Target, a YdhG-like domain-containing protein from Emticicia: MNKYISIENFIESQEPLIATLMSQLRVTILNAHPKMIERFMFNTAMFGVKNEFCYFVVLKKNAGIEVGFHRGFQMSNEQGLLESKKRKFIHGVTFRDLEDFKKKEASFKEILQEAIILDDINEKSIFSEILQAGRKKKS

Starting antibody Fv, with heavy (HC) and light (LC) chains each numbered sequentially: VH: QVQLVQSGAEVKKPGASVKVSCKASGYDFIEAAVHWVRQAPGQGLEWMGWIAPLLDNTNYAQKVQGRVTMTADTSTSTAYMDLRSLRSDDTAVYYCARGLGFPILDVWGQGTTVTVSS VL: DIVMTQTPLSLSVTPGQPASISCKSSQSLDDSSRSNYFYWYLQKPGQPPQLLIYEVSNRASGVPDRFSGSGSGTDFTLKISRVEAEDVGIYYCMQIHENYATFGQGTKVEIK

Modelled complex:
Amino acid sequence: MNKYISIENFIESQEPLIATLMSQLRVTILNAHPKMIERFMFNTAMFGVKNEFCYFVVLKKNAGIEVGFHRGFQMSNEQGLLESKKRKFIHGVTFRDLEDFKKKEASFKEILQEAIILDDINEKSIFSEILQAGRKKKS
Amino acid sequence: QVQLVQSGAEVKKPGASVKVSCKASGYDFIEAAVHWVRQAPGQGLEWMGWIAPLLDNTNYAQKVQGRVTMTADTSTSTAYMDLRSLRSDDTAVYYCARGLGFPILDVWGQGTTVTVSS
Amino acid sequence: DIVMTQTPLSLSVTPGQPASISCKSSQSLDDSSRSNYFYWYLQKPGQPPQLLIYEVSNRASGVPDRFSGSGSGTDFTLKISRVEAEDVGIYYCMQIHENYATFGQGTKVEIK
């Protein structure tokens, strides 16, 4: 059963410190671009301009929040914050609490701007690209 | 090559349970969802739910809520669908499908026939 | 749950002639300025379903350009400009909004 009906409901249902961190991350992402759109899909918040490009994962045992980036593998990672965790495409930035967010905030905003640029210059979502490339090579 | 290979046919009595496996290869298992879809004889497709290993969550169709559990073993790249308290109207072919970008069911398993009869 | 209603349920077509399949949803599938999570699948005889059209109008890899999808709101259409023998099978529309997917009843396409 889907027990969440909105991003606000999702945030309110979290442990208090996670809810506060998520609210701050949400505001930061929404402020990164005037046309940033949020959708609540697949039991999480997803964000993007042309295509969705990032989303929240609440870490187990309420250890923090990861912001996953769909095109993480294409990002420079000059800040050293993106973690692949043995994933091919998606890389994420982990925030343990608000103190950790404050330390990473400037770098996170730079990462958001890089993701926005990648979304803008690519005509299709990364998943549409994967779908077309794989099928084309087999036929 | 992307491939989903399912476990073999099952014959069950009403009230029993069945667990169907779906082994993935040729892609990064944790970066895509696995959906389960069934098809009763002569009928259309019925979506049963999804598991998203990357998001560590599941969602089930209301008709099977409370009777189904979907799990994934990332070490073997295998998804499982466990359907309990079987009834005769659960007789169907059960498909797994990769949910690319989550909702795009682009690759399907071969299907697993489950027959529930007294 | 969003109910997807396909018409017709069966279609018999002379080879080389066009075909059109309608799928109507019980609620609008529009999502502000983004593509709809609306899909078409083809199930050929004895096979699993295969993806045909994703996000209303995008052909999956290897799908001929005689297939086109369109629509918005509650009304969606799949068109085949010239039906060929390999197009026989059952066509299903599907939506996946609000974490739940539903399929239409299917449209069986046969050759006359």
């Amino acid at each position: 059963m889907n027990k969440y009906i909105s991003i606000e409901n999702f945030i309110e249902s979290q442990e208090p410190l996670i809810a506060t961190l998520m609210s701050q991350l949400r505001v930061t992402i929404l402020n990164a671009h005037p046309k940033m759109i949020e959708r609540f899909m697949f039991n999480t918040a997803m964000f993007g301009v042309k295509n969705e490009f990032c989303y929240f994962v609440v870490l187990k045992k309420n250890a923090g929040i990861e912001v996953g980036f769909h095109r993480g593998f294409q990002m420079s990672n000059e800040q050293g914050l993106l973690e692949s965790k043995k994933r091919k495409f998606i890389h994420g930035v982990t925030f343990r609490d608000l103190e950790d967010f404050k330390k990473k905030e400037a770098s996170f905003k730079e990462i958001l701007q890089e993701a926005i640029i990648l979304d803008d210059i690519n005509e299709k979502s990364i998943f549409s690209e994967i779908l077309q490339a794989g099928r084309k090579k087999k036929s | 090559q992307v491939q989903l290979v399912q476990s073999g046919a099952e014959v069950k009595k009403p009230g029993a349970s069945v667990k169907v496996s779906c082994k993935a290869s040729g892609y990064d298992f944790i970066e895509a969802a696995v959906h389960w879809v069934r098809q009763a004889p002569g009928q259309g497709l019925e979506w049963m739910g999804w598991i998203a290993p990357l998001l560590d969550n599941t969602n089930y169709a209301q008709k099977v809520q409370g009777r189904v559990t979907m799990t994934a073993d990332t070490s073997t790249s295998t998804a499982y669908m466990d359907l309990r308290s079987l009834r005769s109207d659960d007789t169907a072919v059960y498909y797994c499908a990769r949910g690319l970008g989550f909702p795009i069911l682009d690759v399907w398993g071969q299907g697993t026939t489950v027959t529930v009869s007294s | 749950d969003i109910v997807m209603t396909q018409t017709p349920l069966s279609l018999s077509v002379t080879p080389g002639q066009p075909a059109s399949i309608s799928c109507k949803s019980s609620q609008s599938l529009d999502d502000s300025s983004r593509s709809n999570y609306f899909y078409w699948y083809l199930q050929k005889p004895g096979q699993p379903p295969q993806l045909l059209i994703y996000e209303v109008s995008n052909r999956a890899s290897g799908v001929p350009d005689r297939f086109s999808g369109s629509g918005s709101g509650t009304d969606f259409t799949l068109k085949i400009s010239r039906v060929e023998a390999e197009d026989v099978g059952i066509y299903y529309c599907m939506q996946i909004h609000e974490n739940y997917a539903t399929f239409g009843q299917g449209t069986k396409v046969e050759i006359k």

All structures and outcomes here are computed predictions, untested by experiment.

## Variant 1

HC Trp50 rests on target Phe42, LC Tyr54 hydrogen-bonds to target Ser128 and Gln132, and the LC Arg59 backbone also bonds to Gln132. Before we order HC Trp50Leu with LC Tyr54Leu and Arg59Tyr, do they hurt binding?

Prediction: No, they are essentially neutral, and the parent sequence stays. Those hydrogen bonds disappear, but HC Leu50 still meets target Phe42, and a new bond from HC Asn59 to target Asn43 may compensate.

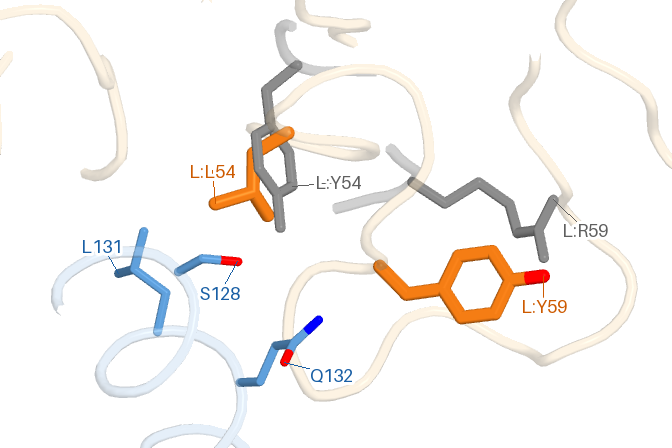
LC Tyr54Leu and Arg59Tyr beside target Ser128, Leu131 and Gln132, with old side chains gray, new ones orange and target residues blue. Throughout, dashed lines are the polar contacts of just the one model drawn; some don't hold up in repeat predictions, and the text doesn't count them.

## Variant 2

HC Pro103 touches target Phe42, and LC Asp31 forms a salt bridge with target Arg39. Do HC Pro103His and LC Asp31Tyr affect binding?

Prediction: They seem to: binding improves, and both are carried forward. HC His103 keeps the proline's contact, while LC Tyr31 lies against target Glu38 and Arg39 and bonds to the Glu38 backbone. That broader fit may outweigh an exposed salt bridge.

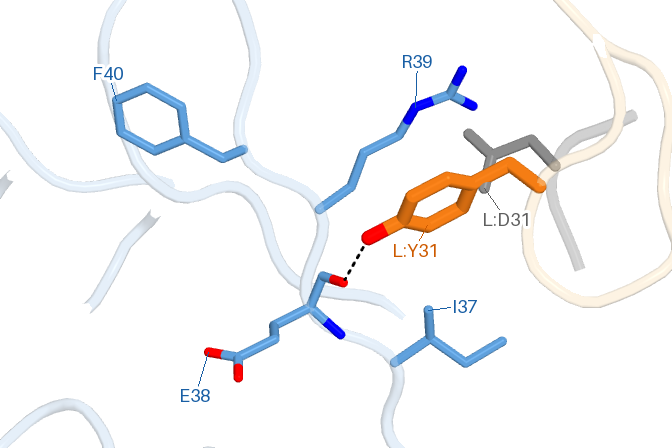
LC Asp31Tyr beside target Glu38 and Arg39.

## Variant 3

HC Asp28 bonds to the target Lys88 backbone, and LC Tyr100 touches target Met1 and Asn2. Is binding better after HC Asp28Ser and LC Tyr100Gly, or not?

Prediction: Not better; about the same, so neither is kept. The serine only grazes target Lys88 and the glycine has no lasting contact, suggesting that the old contacts contribute little.

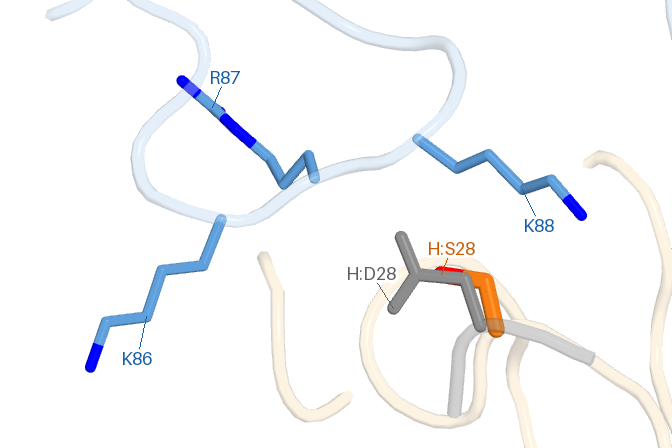
HC Asp28Ser beside target Lys86, Arg87 and Lys88.

## Variant 4

HC Phe102 sits against target Phe42 and Met46, while LC Arg34 bonds to the target Lys50 backbone. Are HC Phe102Trp and LC Arg34Leu harmful or helpful to the complex?

Prediction: Helpful, and both join the parent sequence. The larger ring also reaches target Tyr55, and the leucine settles against target Ile37, Asn51 and Glu52. Either may bury more surface, and removing a positive charge near target Arg39 may also help.

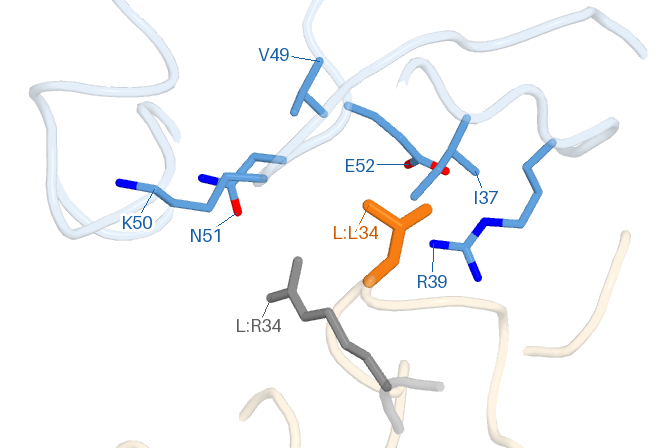
LC Arg34Leu beside target Ile37, Arg39, Asn51 and Glu52, with the old binder overlaid on the new pose.

## Variant 5

HC Leu55 touches target Tyr55. LC Tyr37 contacts target Arg39, Met41 and Glu52, and LC Tyr54 bonds to target Ser128 and Gln132. Does HC Leu55Gly with LC Tyr37Lys and Tyr54Leu weaken or strengthen the association?

Prediction: It weakens it greatly and is dropped. The lysine forms a salt bridge with target Glu52 but leaves Arg39, the glycine loses target Tyr55, and the leucine cannot supply the hydrogen bonds. Losses across these patches probably add up.

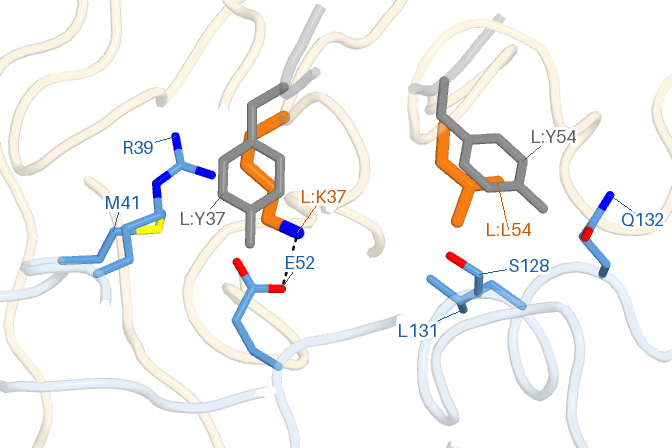
LC Tyr37Lys and Tyr54Leu beside target Arg39, Glu52, Ser128 and Gln132.

## Variant 6

HC Leu100 lies on target Phe127, Ile130 and Leu131, LC Tyr54 bonds to the same helix, and LC Tyr100 touches target Asn2. Is complex formation favoured or disfavoured by HC Leu100Val with LC Tyr54Trp and Tyr100Pro?

Prediction: Disfavoured, so the parent sequence stands. The valine keeps the same partners, while the proline loses contact. The tryptophan reaches target Phe127 but forfeits the bonds to Ser128 and Gln132, so bulk may be a poor substitute for the hydroxyl.

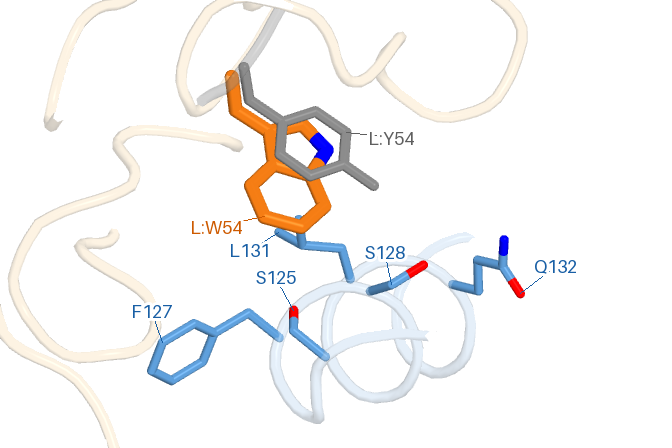
LC Tyr54Trp beside target Phe127, Ser128, Leu131 and Gln132.

## Variant 7

HC Glu31 lies along the target's Arg87–Ile90 loop, bonding to the backbone of Lys88, Phe89 and Ile90. LC Tyr100 touches target Asn2. Before we order HC Glu31Ala and LC Tyr100Phe, do they hurt binding?

Prediction: Yes, binding suffers, and both are dropped. The phenylalanine still touches target Asn2, whereas the alanine merely brushes Ile90. Losing the loop's hydrogen bonds is the likelier cause.

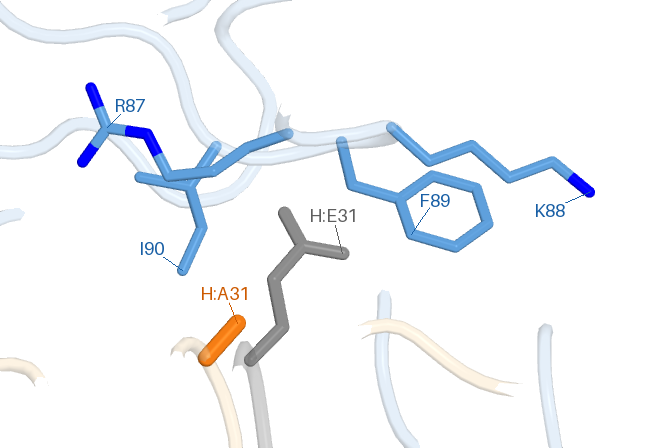
HC Glu31Ala beside target Arg87 through Ile90.

## Variant 8

HC Ile104 and LC Ala60 skim the target helix near Leu131, where LC Tyr54 bonds to target Ser128 and Gln132. Does HC Ile104Leu with LC Tyr54Ala and Ala60Leu affect binding?

Prediction: It seems to: binding weakens, and nothing is kept. Both leucines meet target Leu131, but the alanine hardly reaches Ser128. The added nonpolar contact apparently fails to replace the tyrosine's ring and hydroxyl.

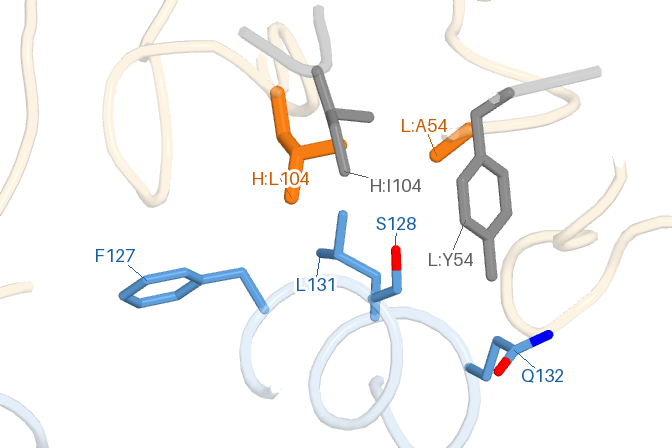
LC Tyr54Ala and HC Ile104Leu beside target Phe127, Ser128, Leu131 and Gln132.

## Variant 9

HC Glu31 holds the backbone of target Lys88 through Ile90, and LC Tyr54 engages target Ser128, Leu131 and Gln132. Is binding better after HC Glu31Arg and LC Tyr54Asp, or not?

Prediction: It is far worse, and both are dropped. The arginine trades those backbone bonds for one to target Lys85 and sits close to Arg87, which probably repels it. The aspartate keeps a bond to target Ser128 but loses Gln132.

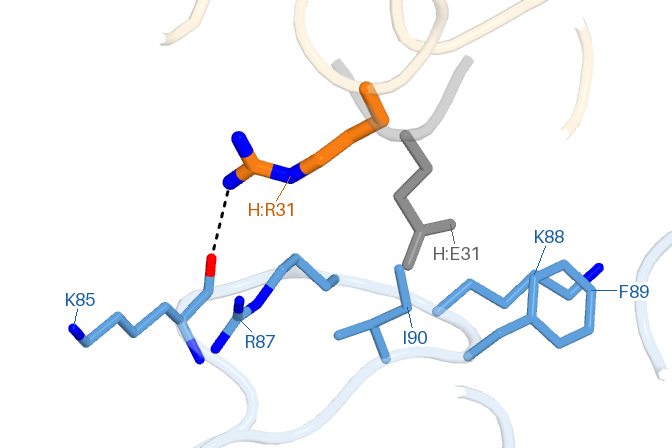
HC Glu31Arg beside target Lys85 and Arg87 through Ile90.

## Variant 10

HC Leu54 touches target Ile90, LC Ser35 grazes target Arg39, and LC Glu98 has no stable target partner. Is HC Leu54Ile with LC Ser35Pro and Glu98Gly harmful or helpful to the complex?

Prediction: Helpful, giving a new parent sequence. The isoleucine adds contact with target Arg87, the proline meets target Asn51, and the glycine bonds backbone to backbone with target Phe42. Glycine's flexibility may let its loop approach, though any of these mutations could contribute.

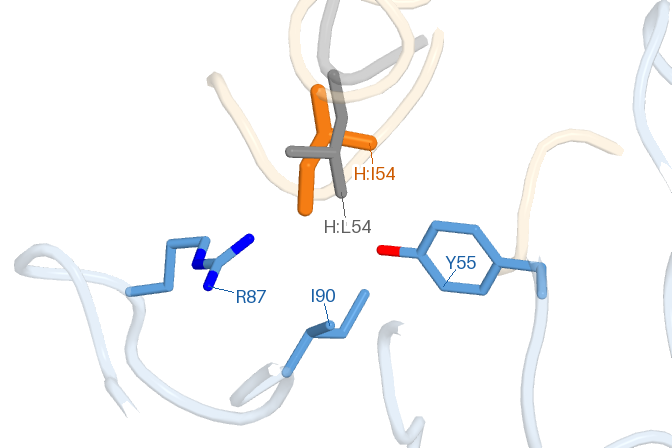
HC Leu54Ile beside target Tyr55, Arg87 and Ile90.

## Variant 11

HC Glu31 grips the target's Arg87–Ile90 loop, HC His103 touches target Phe42, and LC Tyr31 covers target Ile37 through Arg39. Do HC Glu31Tyr and His103Pro with LC Tyr31Trp weaken or strengthen the association?

Prediction: They weaken it sharply and are discarded. HC Tyr31 touches only target Phe89, with no backbone bonds. The proline retains target Phe42, but the tryptophan loses Ile37. The loosened loop probably explains part of the drop.

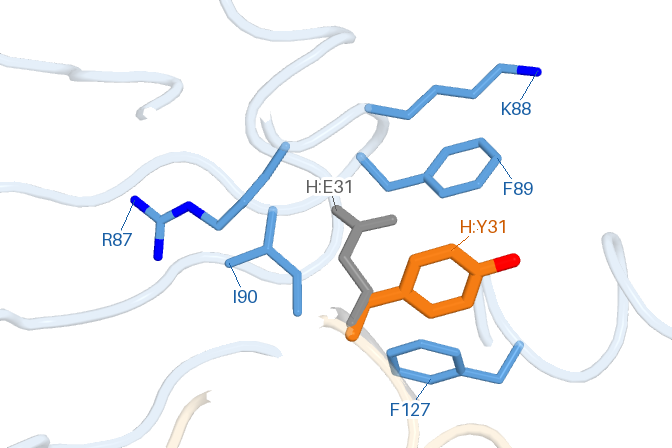
HC Glu31Tyr beside target Arg87 through Ile90 and Phe127.

## Variant 12

HC Glu31 bonds to that same target loop, and LC Asn58 to target Lys124. Is complex formation favoured or disfavoured by HC Glu31Tyr and LC Asn58Tyr?

Prediction: Disfavoured, and neither is kept. Here HC Tyr31 does cover the loop and bond to its backbone, so glutamate's charge may matter beyond its contacts. LC Tyr58 touches target Lys124 without a hydrogen bond, another possible cost.

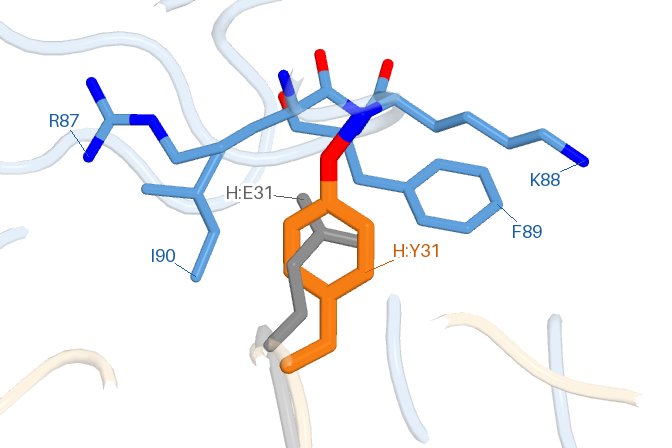
HC Glu31Tyr beside target Arg87 through Ile90.

## Variant 13

HC Glu31 spans target Arg87 through Ile90, HC Val107 brushes target Arg135, and LC Pro35 rests on target Asn51. Before we order HC Glu31Trp and Val107Gln with LC Pro35Gln, do they hurt binding?

Prediction: Yes, badly, so the parent sequence stays. The tryptophan meets target Phe89, Ile90, Phe127 and Ile130, but this apparently cannot replace the lost backbone bonds. HC Gln107 hardly engages, and LC Gln35 exchanges target Asn51 for a bond to Arg39.

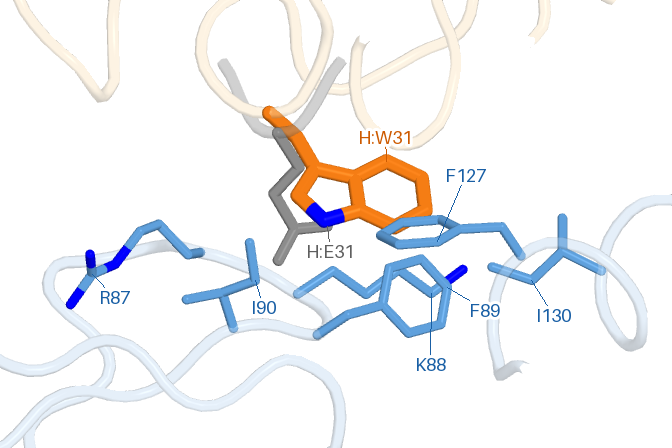
HC Glu31Trp beside target Phe89, Ile90, Phe127 and Ile130.

## Variant 14

HC Trp50 contacts target Phe42, and LC Tyr54 engages target Ser128, Leu131 and Gln132. Do HC Trp50Leu and LC Tyr54Leu affect binding in this parent sequence?

Prediction: They seem to: binding weakens, and both are dropped. HC Leu50 retains target Phe42, while LC Leu54 touches only Ser128, without hydrogen bonds. This pair is tolerated in variant 1, so its cost may depend on the parent sequence or on the accompanying LC Arg59Tyr.

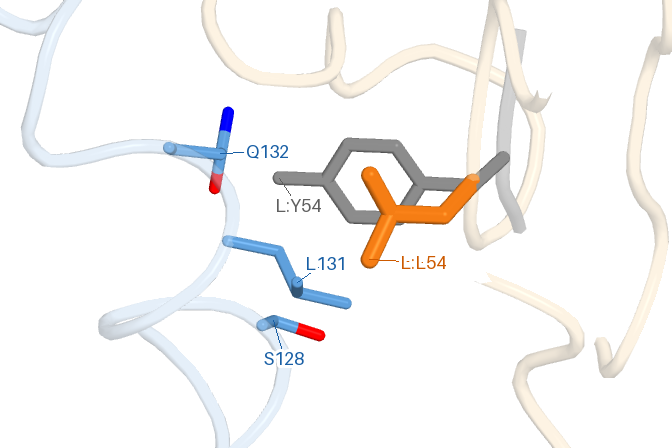
LC Tyr54Leu beside target Ser128, Leu131 and Gln132.

## Variant 15

HC Ile30 grazes target Arg87, HC Glu31 bonds to the adjoining target backbone, and LC Asn58 bonds to target Lys124. Is binding better after HC Ile30Ala and Glu31Arg with LC Asn58Ser, or not?

Prediction: It is much worse, and none is kept. The alanine and serine find no lasting partners. The arginine touches target Arg87 and Phe89 without backbone bonds, again suggesting that this basic loop prefers an acid.

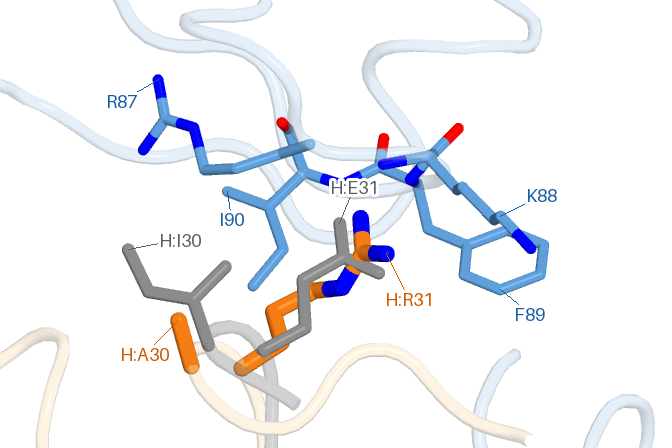
HC Glu31Arg and Ile30Ala beside target Arg87 through Ile90.

## What the target wants

The best design is variant 10, predicted to bind far better than the start. It carries HC Leu54Ile, Phe102Trp and Pro103His, with LC Asp31Tyr, Arg34Leu, Ser35Pro and Glu98Gly.

Its sequence: VH: QVQLVQSGAEVKKPGASVKVSCKASGYDFIEAAVHWVRQAPGQGLEWMGWIAPILDNTNYAQKVQGRVTMTADTSTSTAYMDLRSLRSDDTAVYYCARGLGWHILDVWGQGTTVTVSS VL: DIVMTQTPLSLSVTPGQPASISCKSSQSLDYSSLPNYFYWYLQKPGQPPQLLIYEVSNRASGVPDRFSGSGSGTDFTLKISRVEAEDVGIYYCMQIHGNYATFGQGTKVEIK

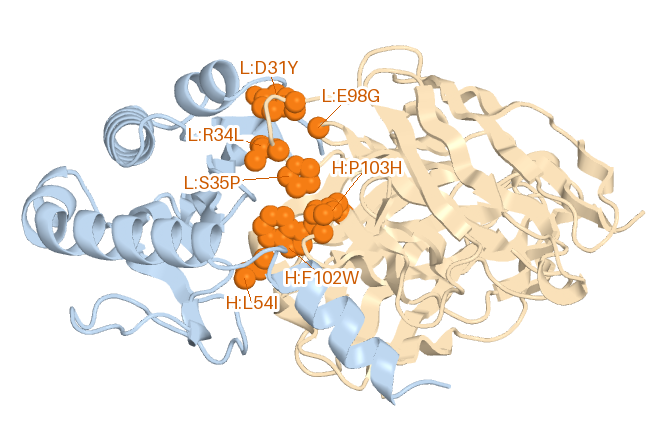
The final complex, with the target pale blue, the binder pale orange and mutated side chains as orange spheres.

Because the mutations come in groups, preferences at single positions are inferences. Around target Phe42, the predictions favour aromatic HC Trp50, Trp102 and His103, with LC Gly98 offering its backbone. Along target Ile37–Met41 and Asn51–Glu52, they favour close contact from uncharged LC Tyr31, Leu34, Pro35 and Tyr37.

At the target's Arg87–Ile90 loop they favour HC Glu31, an acidic hydrogen-bond acceptor, with nonpolar HC Ile54 and Leu55 nearby. At the helix bearing target Ser128 and Gln132 they favour LC Tyr54, with both ring and hydroxyl. They argue against small, aromatic or positive replacements for HC Glu31, and against trading the hydrogen bonds of LC Tyr54 for nonpolar contact.